Side-chain chemistry at a nanobody interface with a thiazoline hydrolase

The site on L-2-amino-thiazoline-4-carboxylic acid hydrolase from Thermoproteota poses a mixed chemical problem. Its helices and loops present aromatic and aliphatic side chains among acidic and basic ones, so a binder must cover nonpolar surface while accommodating nearby charges. All structures and binding effects here are computed estimates, and only experiments could confirm them.

The target sequence, possibly a single domain of the enzyme, is: MAEGGGEQKRLDMRRLSWVRMYNAYFQAMVVEELVEQATKALGTDAAFRAVAEITRKGAMRGFKVLHEEARKAGVDLSGLSLREVLEYEVRCHSFAIEGMGVPFQLWERLEELEPGRRYALHAGRCNYAERVKRLPATCAVCLGFFSGILTRFGHDTRWVRSRERARQLCHLPPEQRPRYVVYRDPGTPLPQCRIVVERLECPDQQREGEG

The starting binder, a 126-residue nanobody, is: QVQLQESGGGLVAAGGSLRLSCAASGNTLRIISMGWYRQAPGKERELVASIVVFTNKVYADSVKGRFTISRDNAKNTVYLAMASLKPEDTAVYYCAAALAGFFIDFRRILNEPDYWGQGTQVTVSS

Structure prediction before any mutation:
Amino acid sequence: MAEGGGEQKRLDMRRLSWVRMYNAYFQAMVVEELVEQATKALGTDAAFRAVAEITRKGAMRGFKVLHEEARKAGVDLSGLSLREVLEYEVRCHSFAIEGMGVPFQLWERLEELEPGRRYALHAGRCNYAERVKRLPATCAVCLGFFSGILTRFGHDTRWVRSRERARQLCHLPPEQRPRYVVYRDPGTPLPQCRIVVERLECPDQQREGEG
Amino acid sequence: QVQLQESGGGLVAAGGSLRLSCAASGNTLRIISMGWYRQAPGKERELVASIVVFTNKVYADSVKGRFTISRDNAKNTVYLAMASLKPEDTAVYYCAAALAGFFIDFRRILNEPDYWGQGTQVTVSS
Repeated sequence: MAEGGGEQKRLDMRRLSWVRMYNAYFQAMVVEELVEQATKALGTDAAFRAVAEITRKGAMRGFKVLHEEARKAGVDLSGLSLREVLEYEVRCHSFAIEGMGVPFQLWERLEELEPGRRYALHAGRCNYAERVKRLPATCAVCLGFFSGILTRFGHDTRWVRSRERARQLCHLPPEQRPRYVVYRDPGTPLPQCRIVVERLECPDQQREGEG
Repeated sequence: QVQLQESGGGLVAAGGSLRLSCAASGNTLRIISMGWYRQAPGKERELVASIVVFTNKVYADSVKGRFTISRDNAKNTVYLAMASLKPEDTAVYYCAAALAGFFIDFRRILNEPDYWGQGTQVTVSS
């Protein structure tokens, strides 16, 4: 068990080097090149879809590994509520790491807009704001990620370009509809960001019970 | 910085019960795990029970079925209810907390918590 601050700090520095390398690879491959090349090849709207689906599937596969490693340690992540998964993400991504260049996106707080039904994640500064202005499909990285992680944790979630477009999912048979949608709040101007996760409500359904 | 304050230790006869409490204060929003560890004289500190990622409870095999960990989220307080105590449970009991990081290493969270309380003595007499 580490007693001295020096030993704990050195263990943290070794892990920070790995995190920095992983982030550099992720930024170069996913945030920058994938978005740019898909936009050039397909145009913005199709690139957005492709990037969001790729990052959704990547998050689902990566978090499957996390769940397996947790189980080996006696931790069962499958029982977390939607709020708990979102809070987990805020706690894991709420601090900066020096020396990361373009840092991974951070989330400062979780807002509970309607318990069990509607939440928002807030960033005072989107780390990708300048890229988003030039390449709007960059936002698909975050939306795909959240749709994937929430689904892996048992809260079937689909990304949508806007709240209004969520209605297109209501054309699916009820049992194929996701429980939640995730989108960027257009009322929050760059460089700020607000990601909303909310329950899908369709006109042909009565609203389920509160909770 | 997180401060942990323990209470509830003492002397108890074998077969008896005790309830330990640990309140966290300071920058508690990053806490991802809180739990109890113990160290008997001449032995290494070992995990007793922990709550990880809000609701996941992990127990040492030696206390399963006798000890129960619980948490009051509003008070940032974790409890250890100890029943059917044995002389082998005699130890200093420490509350500990681990913080969330960019990536979760569950072995580290359970084996190398970031903050520790001062400890409370539990003595189980024959």

Numbering is sequential along each chain, not by an antibody scheme. Each mutant is made from and compared with the baseline, the best design up to that point.

Mutating binder phenylalanine 54 to methionine, in CDR2, has a neutral predicted effect, and the baseline stays. The ring lies against target Glu84, Glu87, Tyr88 and Arg91, and methionine keeps all but Tyr88. Binder Val53 loses target Leu80, while binder Phe103 gains target Tyr22. A flexible nonpolar chain apparently serves about as well as the ring.

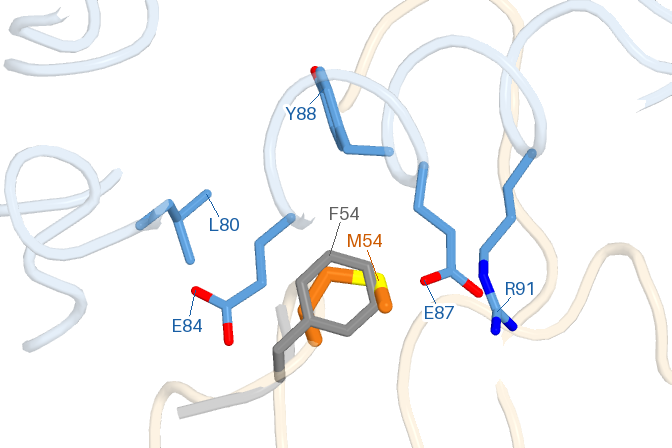
Phenylalanine 54 to methionine near target Glu84, Glu87, Tyr88 and Arg91, with the old side chain gray, the new one orange and target residues blue. Only one of the repeated predictions is pictured each time, with dashes for its possible hydrogen bonds; the text goes by what most predictions agree on, which may be fewer bonds.

With phenylalanine 54 changed to tyrosine, the binder is predicted to bind more weakly. Tyrosine retains the ring's contacts and adds a hydrogen bond to target Arg91, so the contacts do not explain the decline. The hydroxyl may cost more to strip of water than its bond repays.

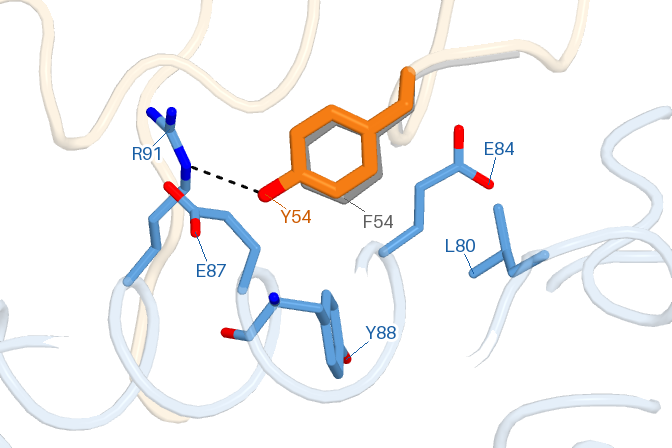
Phenylalanine 54 to tyrosine, with target Glu84, Glu87, Tyr88 and Arg91.

Asparagine 56 to serine, also in CDR2, outperforms in silico and becomes the baseline. Both residues hydrogen-bond to the backbone of target Asp76. Serine gives up contact with target Val75, while binder Leu110 gains target Ala73. The smaller side chain may let the binder settle better against this loop.

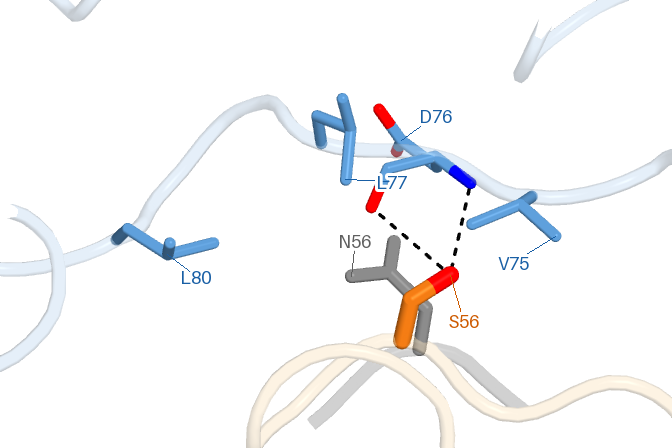
Asparagine 56 to serine, with target Val75, Asp76 and Leu77.

Aspartate 105 to glycine, in CDR3, makes little predicted difference and is not kept. The aspartate only grazes target Arg15, and glycine has no stable contact. Binder Ser56 gains target Val75, while binder Phe102 loses target Phe104 and binder Ile104 loses target Tyr88 and Cys92. The acid seems to contribute little.

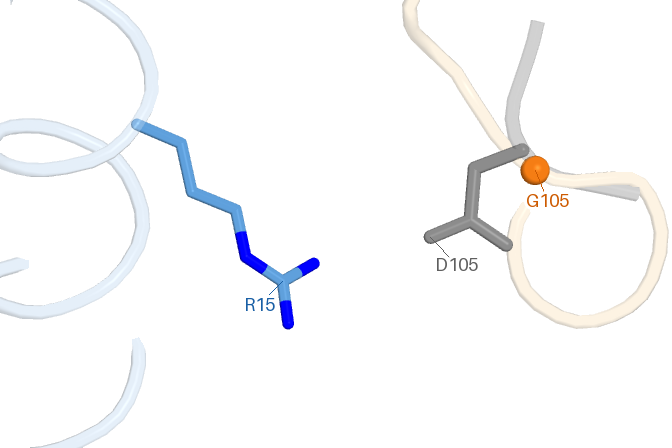
Aspartate 105 to glycine, with target Arg15.

For arginine 30 to leucine, in CDR1, the predicted effect is strongly negative. Arginine rests against target Phe95, whereas leucine merely brushes target Arg91 and Ser94. Leucine probably lacks the reach, or the flat charged tip, that lets arginine engage an aromatic ring.

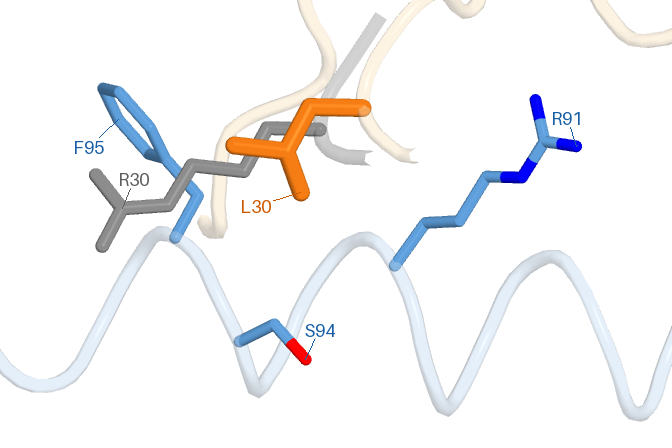
Arginine 30 to leucine, with target Arg91, Ser94 and Phe95.

The CDR3 mutant leucine 110 to isoleucine performs on a par with the baseline in silico and is set aside. Either isomer contacts target Ala73, suggesting that branching matters little when nonpolar bulk is preserved.

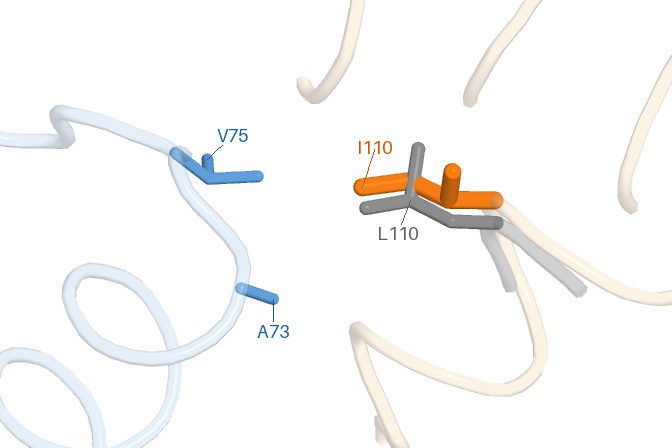
Leucine 110 to isoleucine, with target Ala73 and Val75.

Changing isoleucine 32 to glutamine in CDR1 gives a mutant predicted to bind far more weakly. Isoleucine sits against target Tyr88, but the mutant cannot be placed reliably on the target, so its contacts are unknown. A polar amide may suit this aromatic neighbor poorly or unsettle the binder loop.

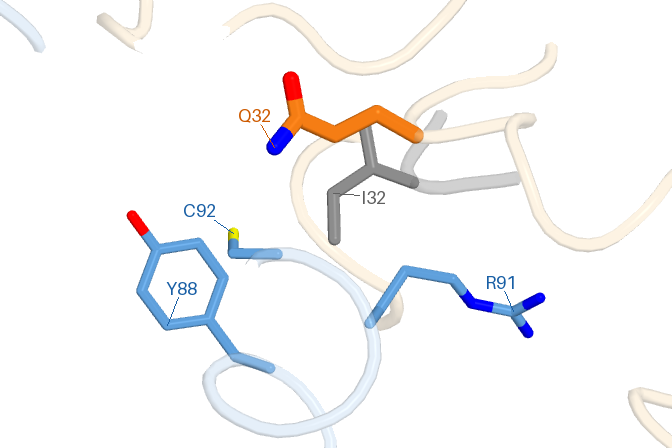
Isoleucine 32 to glutamine, with target Tyr88, Arg91 and Cys92.

Threonine 55 to lysine, in CDR2, has a positive predicted effect and is carried forward. Threonine scarcely reaches target Leu80 and Glu84. Lysine lies along Leu80, forms a salt bridge with Glu84 and hydrogen-bonds to the backbone of target Gly79, while binder Phe102 picks up target Pro103. A long hydrocarbon stem ending in a positive charge plausibly matches this combination of nonpolar surface and oxygen atoms.

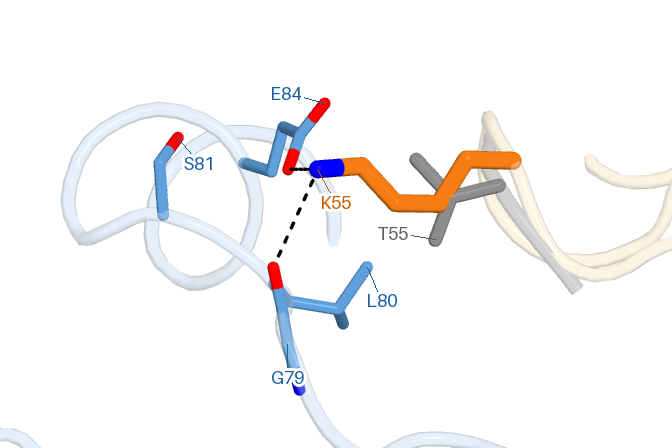
Threonine 55 to lysine, with target Gly79, Leu80 and Glu84.

The CDR3 mutant glycine 101 to glutamate is predicted to bind more tightly and becomes the baseline. Glycine skims target Cys92, Phe95 and Ile97, whereas glutamate forms a salt bridge with target Arg15. Binder Phe102 trades target Pro103 for Phe95, binder Phe103 trades target Val19 for Trp18 and Phe104, and binder Ile32 loses target Tyr88. The gain could reflect charge pairing, rearranged aromatic contacts or both.

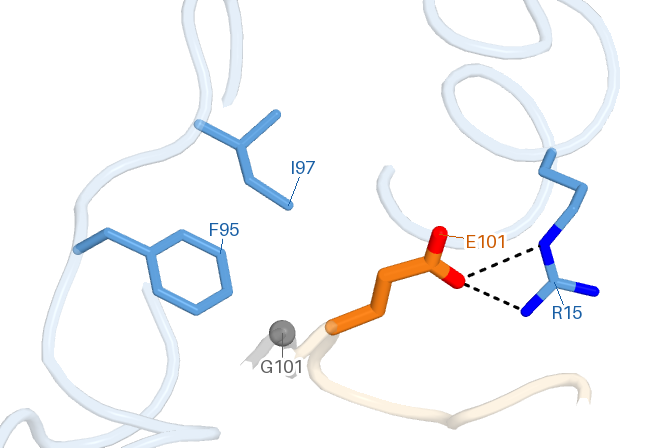
Glycine 101 to glutamate, with target Arg15, Phe95 and Ile97.

Tyrosine 115 to tryptophan, in CDR3, leaves predicted binding about the same and is not adopted. Tyrosine is marginally in touch with target Glu7 and Gln8, and tryptophan finds no lasting partner. Binder Phe103 regains target Val19, while binder Glu101 loses its salt bridge to target Arg15, which cautions against crediting that bridge alone for the preceding gain.

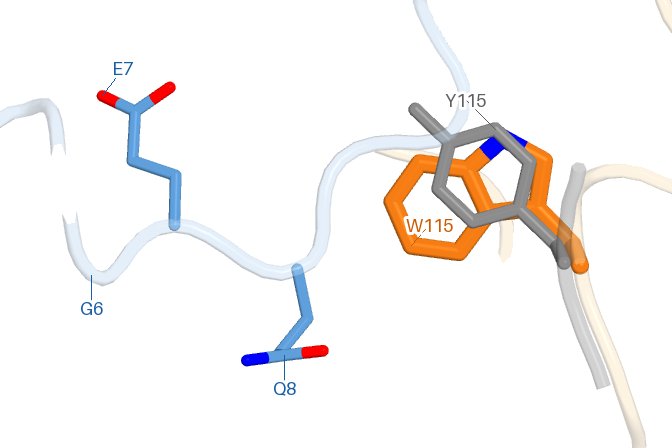
Tyrosine 115 to tryptophan, with target Gly6, Glu7 and Gln8.

Isoleucine 31 to glutamine, in CDR1, underperforms severely in silico. The isoleucine hydrogen-bonds to target Arg91 through its backbone, and the mutant yields no dependable binding geometry. Glutamine has the same backbone, so the contact alone does not explain this. The isoleucine side chain may help hold the loop in shape.

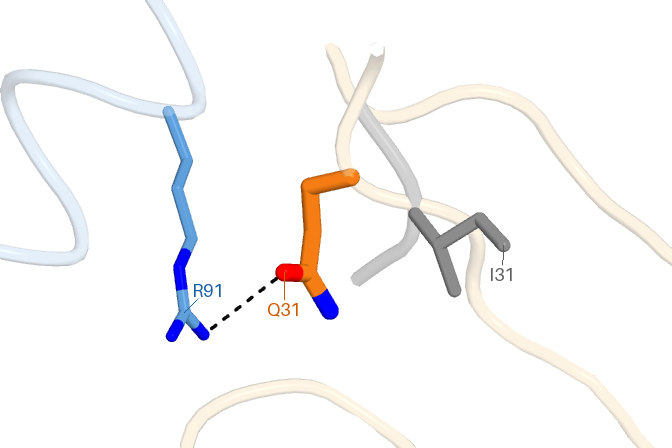
Isoleucine 31 to glutamine, with target Arg91.

When arginine 30 is changed to tryptophan, the predicted effect is negative. Tryptophan preserves the contact with target Phe95 and adds Ser94, but binder Phe102 loses target Phe95 and Leu106. Reaching Phe95 may explain why tryptophan suffers less than leucine, although neither uncharged replacement matches arginine.

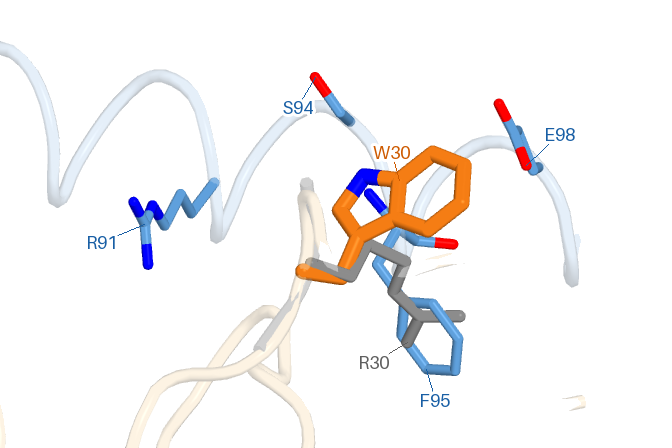
Arginine 30 to tryptophan, with target Arg91, Ser94, Phe95 and Glu98.

Phenylalanine 106 to isoleucine, in CDR3, is predicted to bind more weakly. The ring spans target Leu66, Ala70, Val75 and Leu77, while isoleucine reaches only Ala70 and Val75. Binder Ile104 takes up Leu66 and binder Phe103 gains target Val19, but binder Phe102 loses target Phe95 and binder Leu110 loses target Ala73. The shorter side chain probably underfills this nonpolar patch.

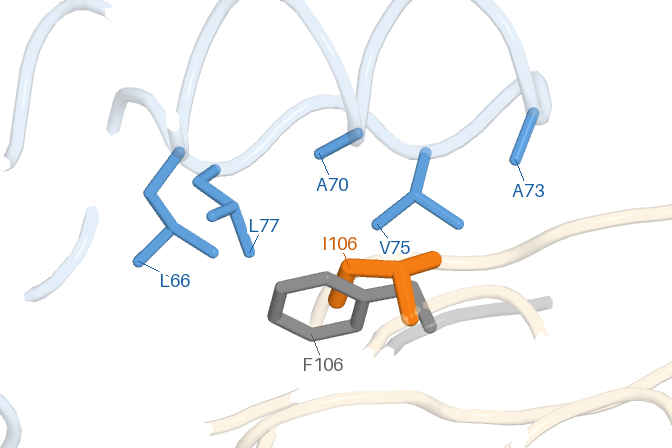
Phenylalanine 106 to isoleucine, with target Leu66, Ala70, Val75 and Leu77.

The mutant phenylalanine 106 to methionine underperforms in silico. Methionine keeps target Ala70, Val75 and Leu77 but misses Leu66, and binder Phe103 and Leu110 lose target Trp18 and Ala73, respectively. Both replacements at 106 give up Leu66 and disturb Leu110, suggesting that the broad ring fills the patch and supports its loop.

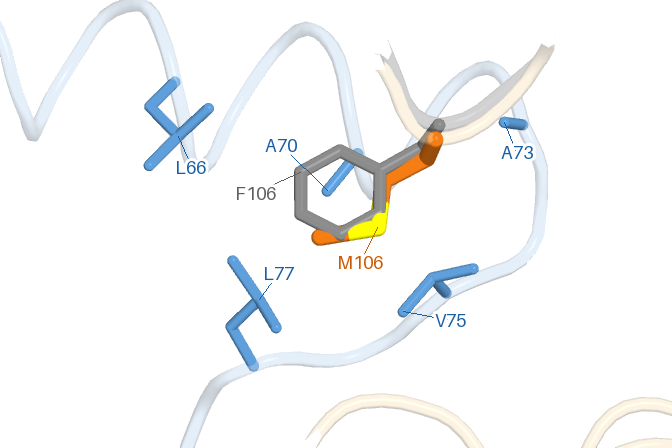
Phenylalanine 106 to methionine, with target Leu66, Ala70, Val75 and Leu77.

Leucine 110 to proline has a large negative predicted effect. The contact with target Ala73 disappears, and no stable one replaces it. Proline has less reach and also restricts the backbone, either of which could be responsible.

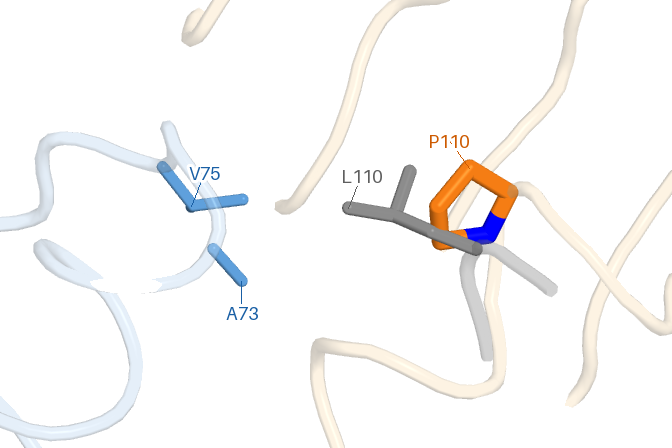
Leucine 110 to proline, with target Ala73 and Val75.

With valine 53 mutated to phenylalanine in CDR2, the binder is predicted to bind more weakly. Both side chains meet target Leu77, Leu80 and Tyr88. Binder Phe103 and Phe106 gain target Val19 and Glu69, respectively, while binder Phe102 loses target Leu106. These changes offer no clear cause, though the ring may crowd a space that valine already fills.

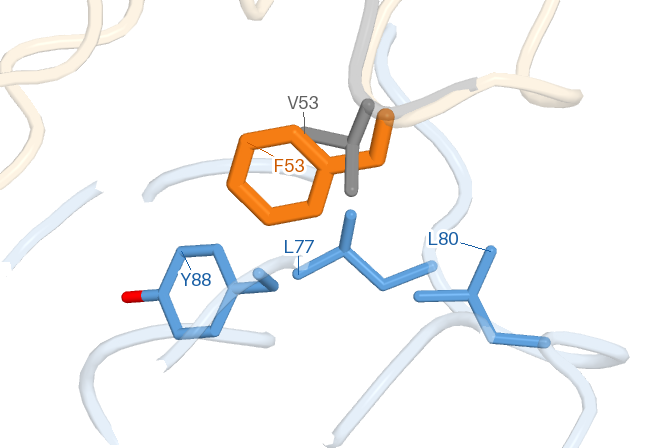
Valine 53 to phenylalanine, with target Leu77, Leu80 and Tyr88.

For isoleucine 104 to valine, in CDR3, the predicted effect is neutral, and the baseline stands. Valine holds target Tyr88 but loses Cys92, while binder Ile32 regains Tyr88. This position seems to tolerate a slightly smaller aliphatic group.

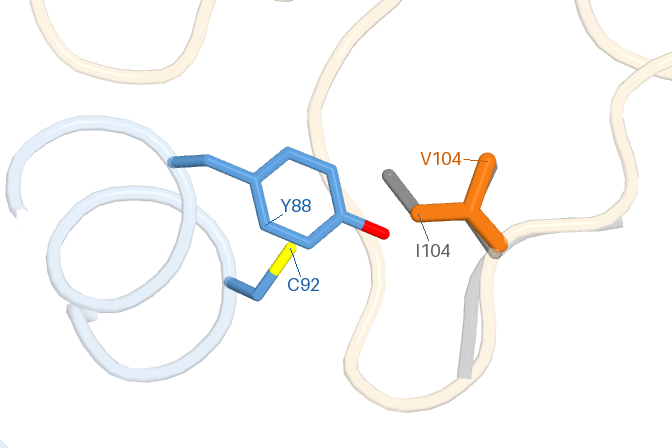
Isoleucine 104 to valine, with target Tyr88 and Cys92.

Leucine 110 to alanine underperforms by a wide margin in silico. Alanine has no persistent contact with target Ala73. In CDR2, binder Phe54 replaces Val53 against target Leu80, and binder Lys55 and Ser56 add contact with target Glu84 and Val75, respectively. Since alanine lacks proline's backbone restriction and isoleucine is tolerated, lost nonpolar bulk is the likeliest common cause.

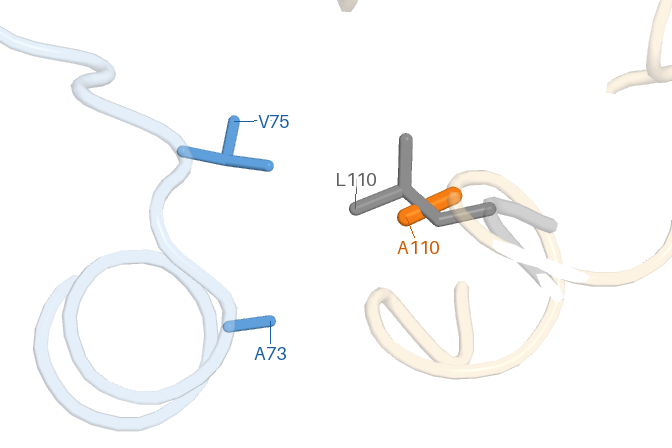
Leucine 110 to alanine, with target Ala73 and Val75.

The best design overall combines asparagine 56 to serine, threonine 55 to lysine and glycine 101 to glutamate. It is predicted to bind far more tightly than the starting nanobody, with a confidently modelled interface.

Its sequence is: QVQLQESGGGLVAAGGSLRLSCAASGNTLRIISMGWYRQAPGKERELVASIVVFKSKVYADSVKGRFTISRDNAKNTVYLAMASLKPEDTAVYYCAAALAEFFIDFRRILNEPDYWGQGTQVTVSS

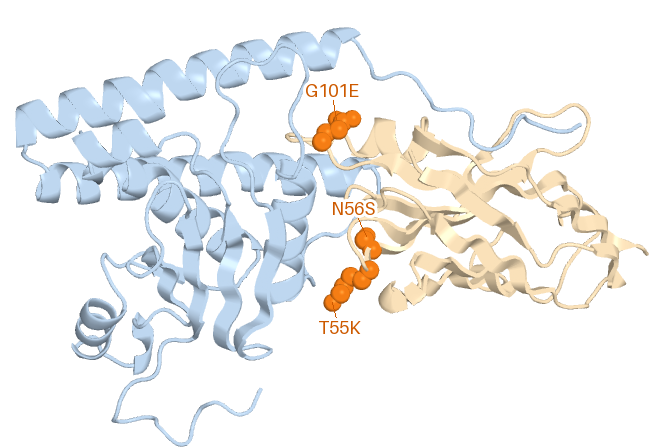
The final complex, with the target pale blue, the binder pale orange and side chains that differ from the start as orange spheres.

For this target, the predictions favor well-fitted nonpolar side chains: phenylalanine at binder 106 across target Leu66, Ala70, Val75 and Leu77, leucine or isoleucine at 110 against target Ala73, and compact valine at 53 beside target Tyr88. Binder 54 accepts phenylalanine or methionine, and 104 accepts isoleucine or valine. Binder Phe102 and Phe103 cover the surface around target Trp18, Tyr22, Phe95 and Phe104, though neither is tested by mutation. In CDR1, the predictions favor keeping Arg30 against target Phe95, along with Ile31 and Ile32.

Among polar positions, they favor lysine at binder 55 facing target Glu84, serine at 56 against the target Asp76 backbone and glutamate at 101 near target Arg15. Binder Arg71 and Arg108 remain close to like charges on target Arg91 and Arg15, at an untested cost. The changes to avoid, according to the predictions, are glutamine at binder 31 or 32, leucine or tryptophan at 30, an aromatic ring at 53, tyrosine at 54, isoleucine or methionine at 106, and alanine or proline at 110.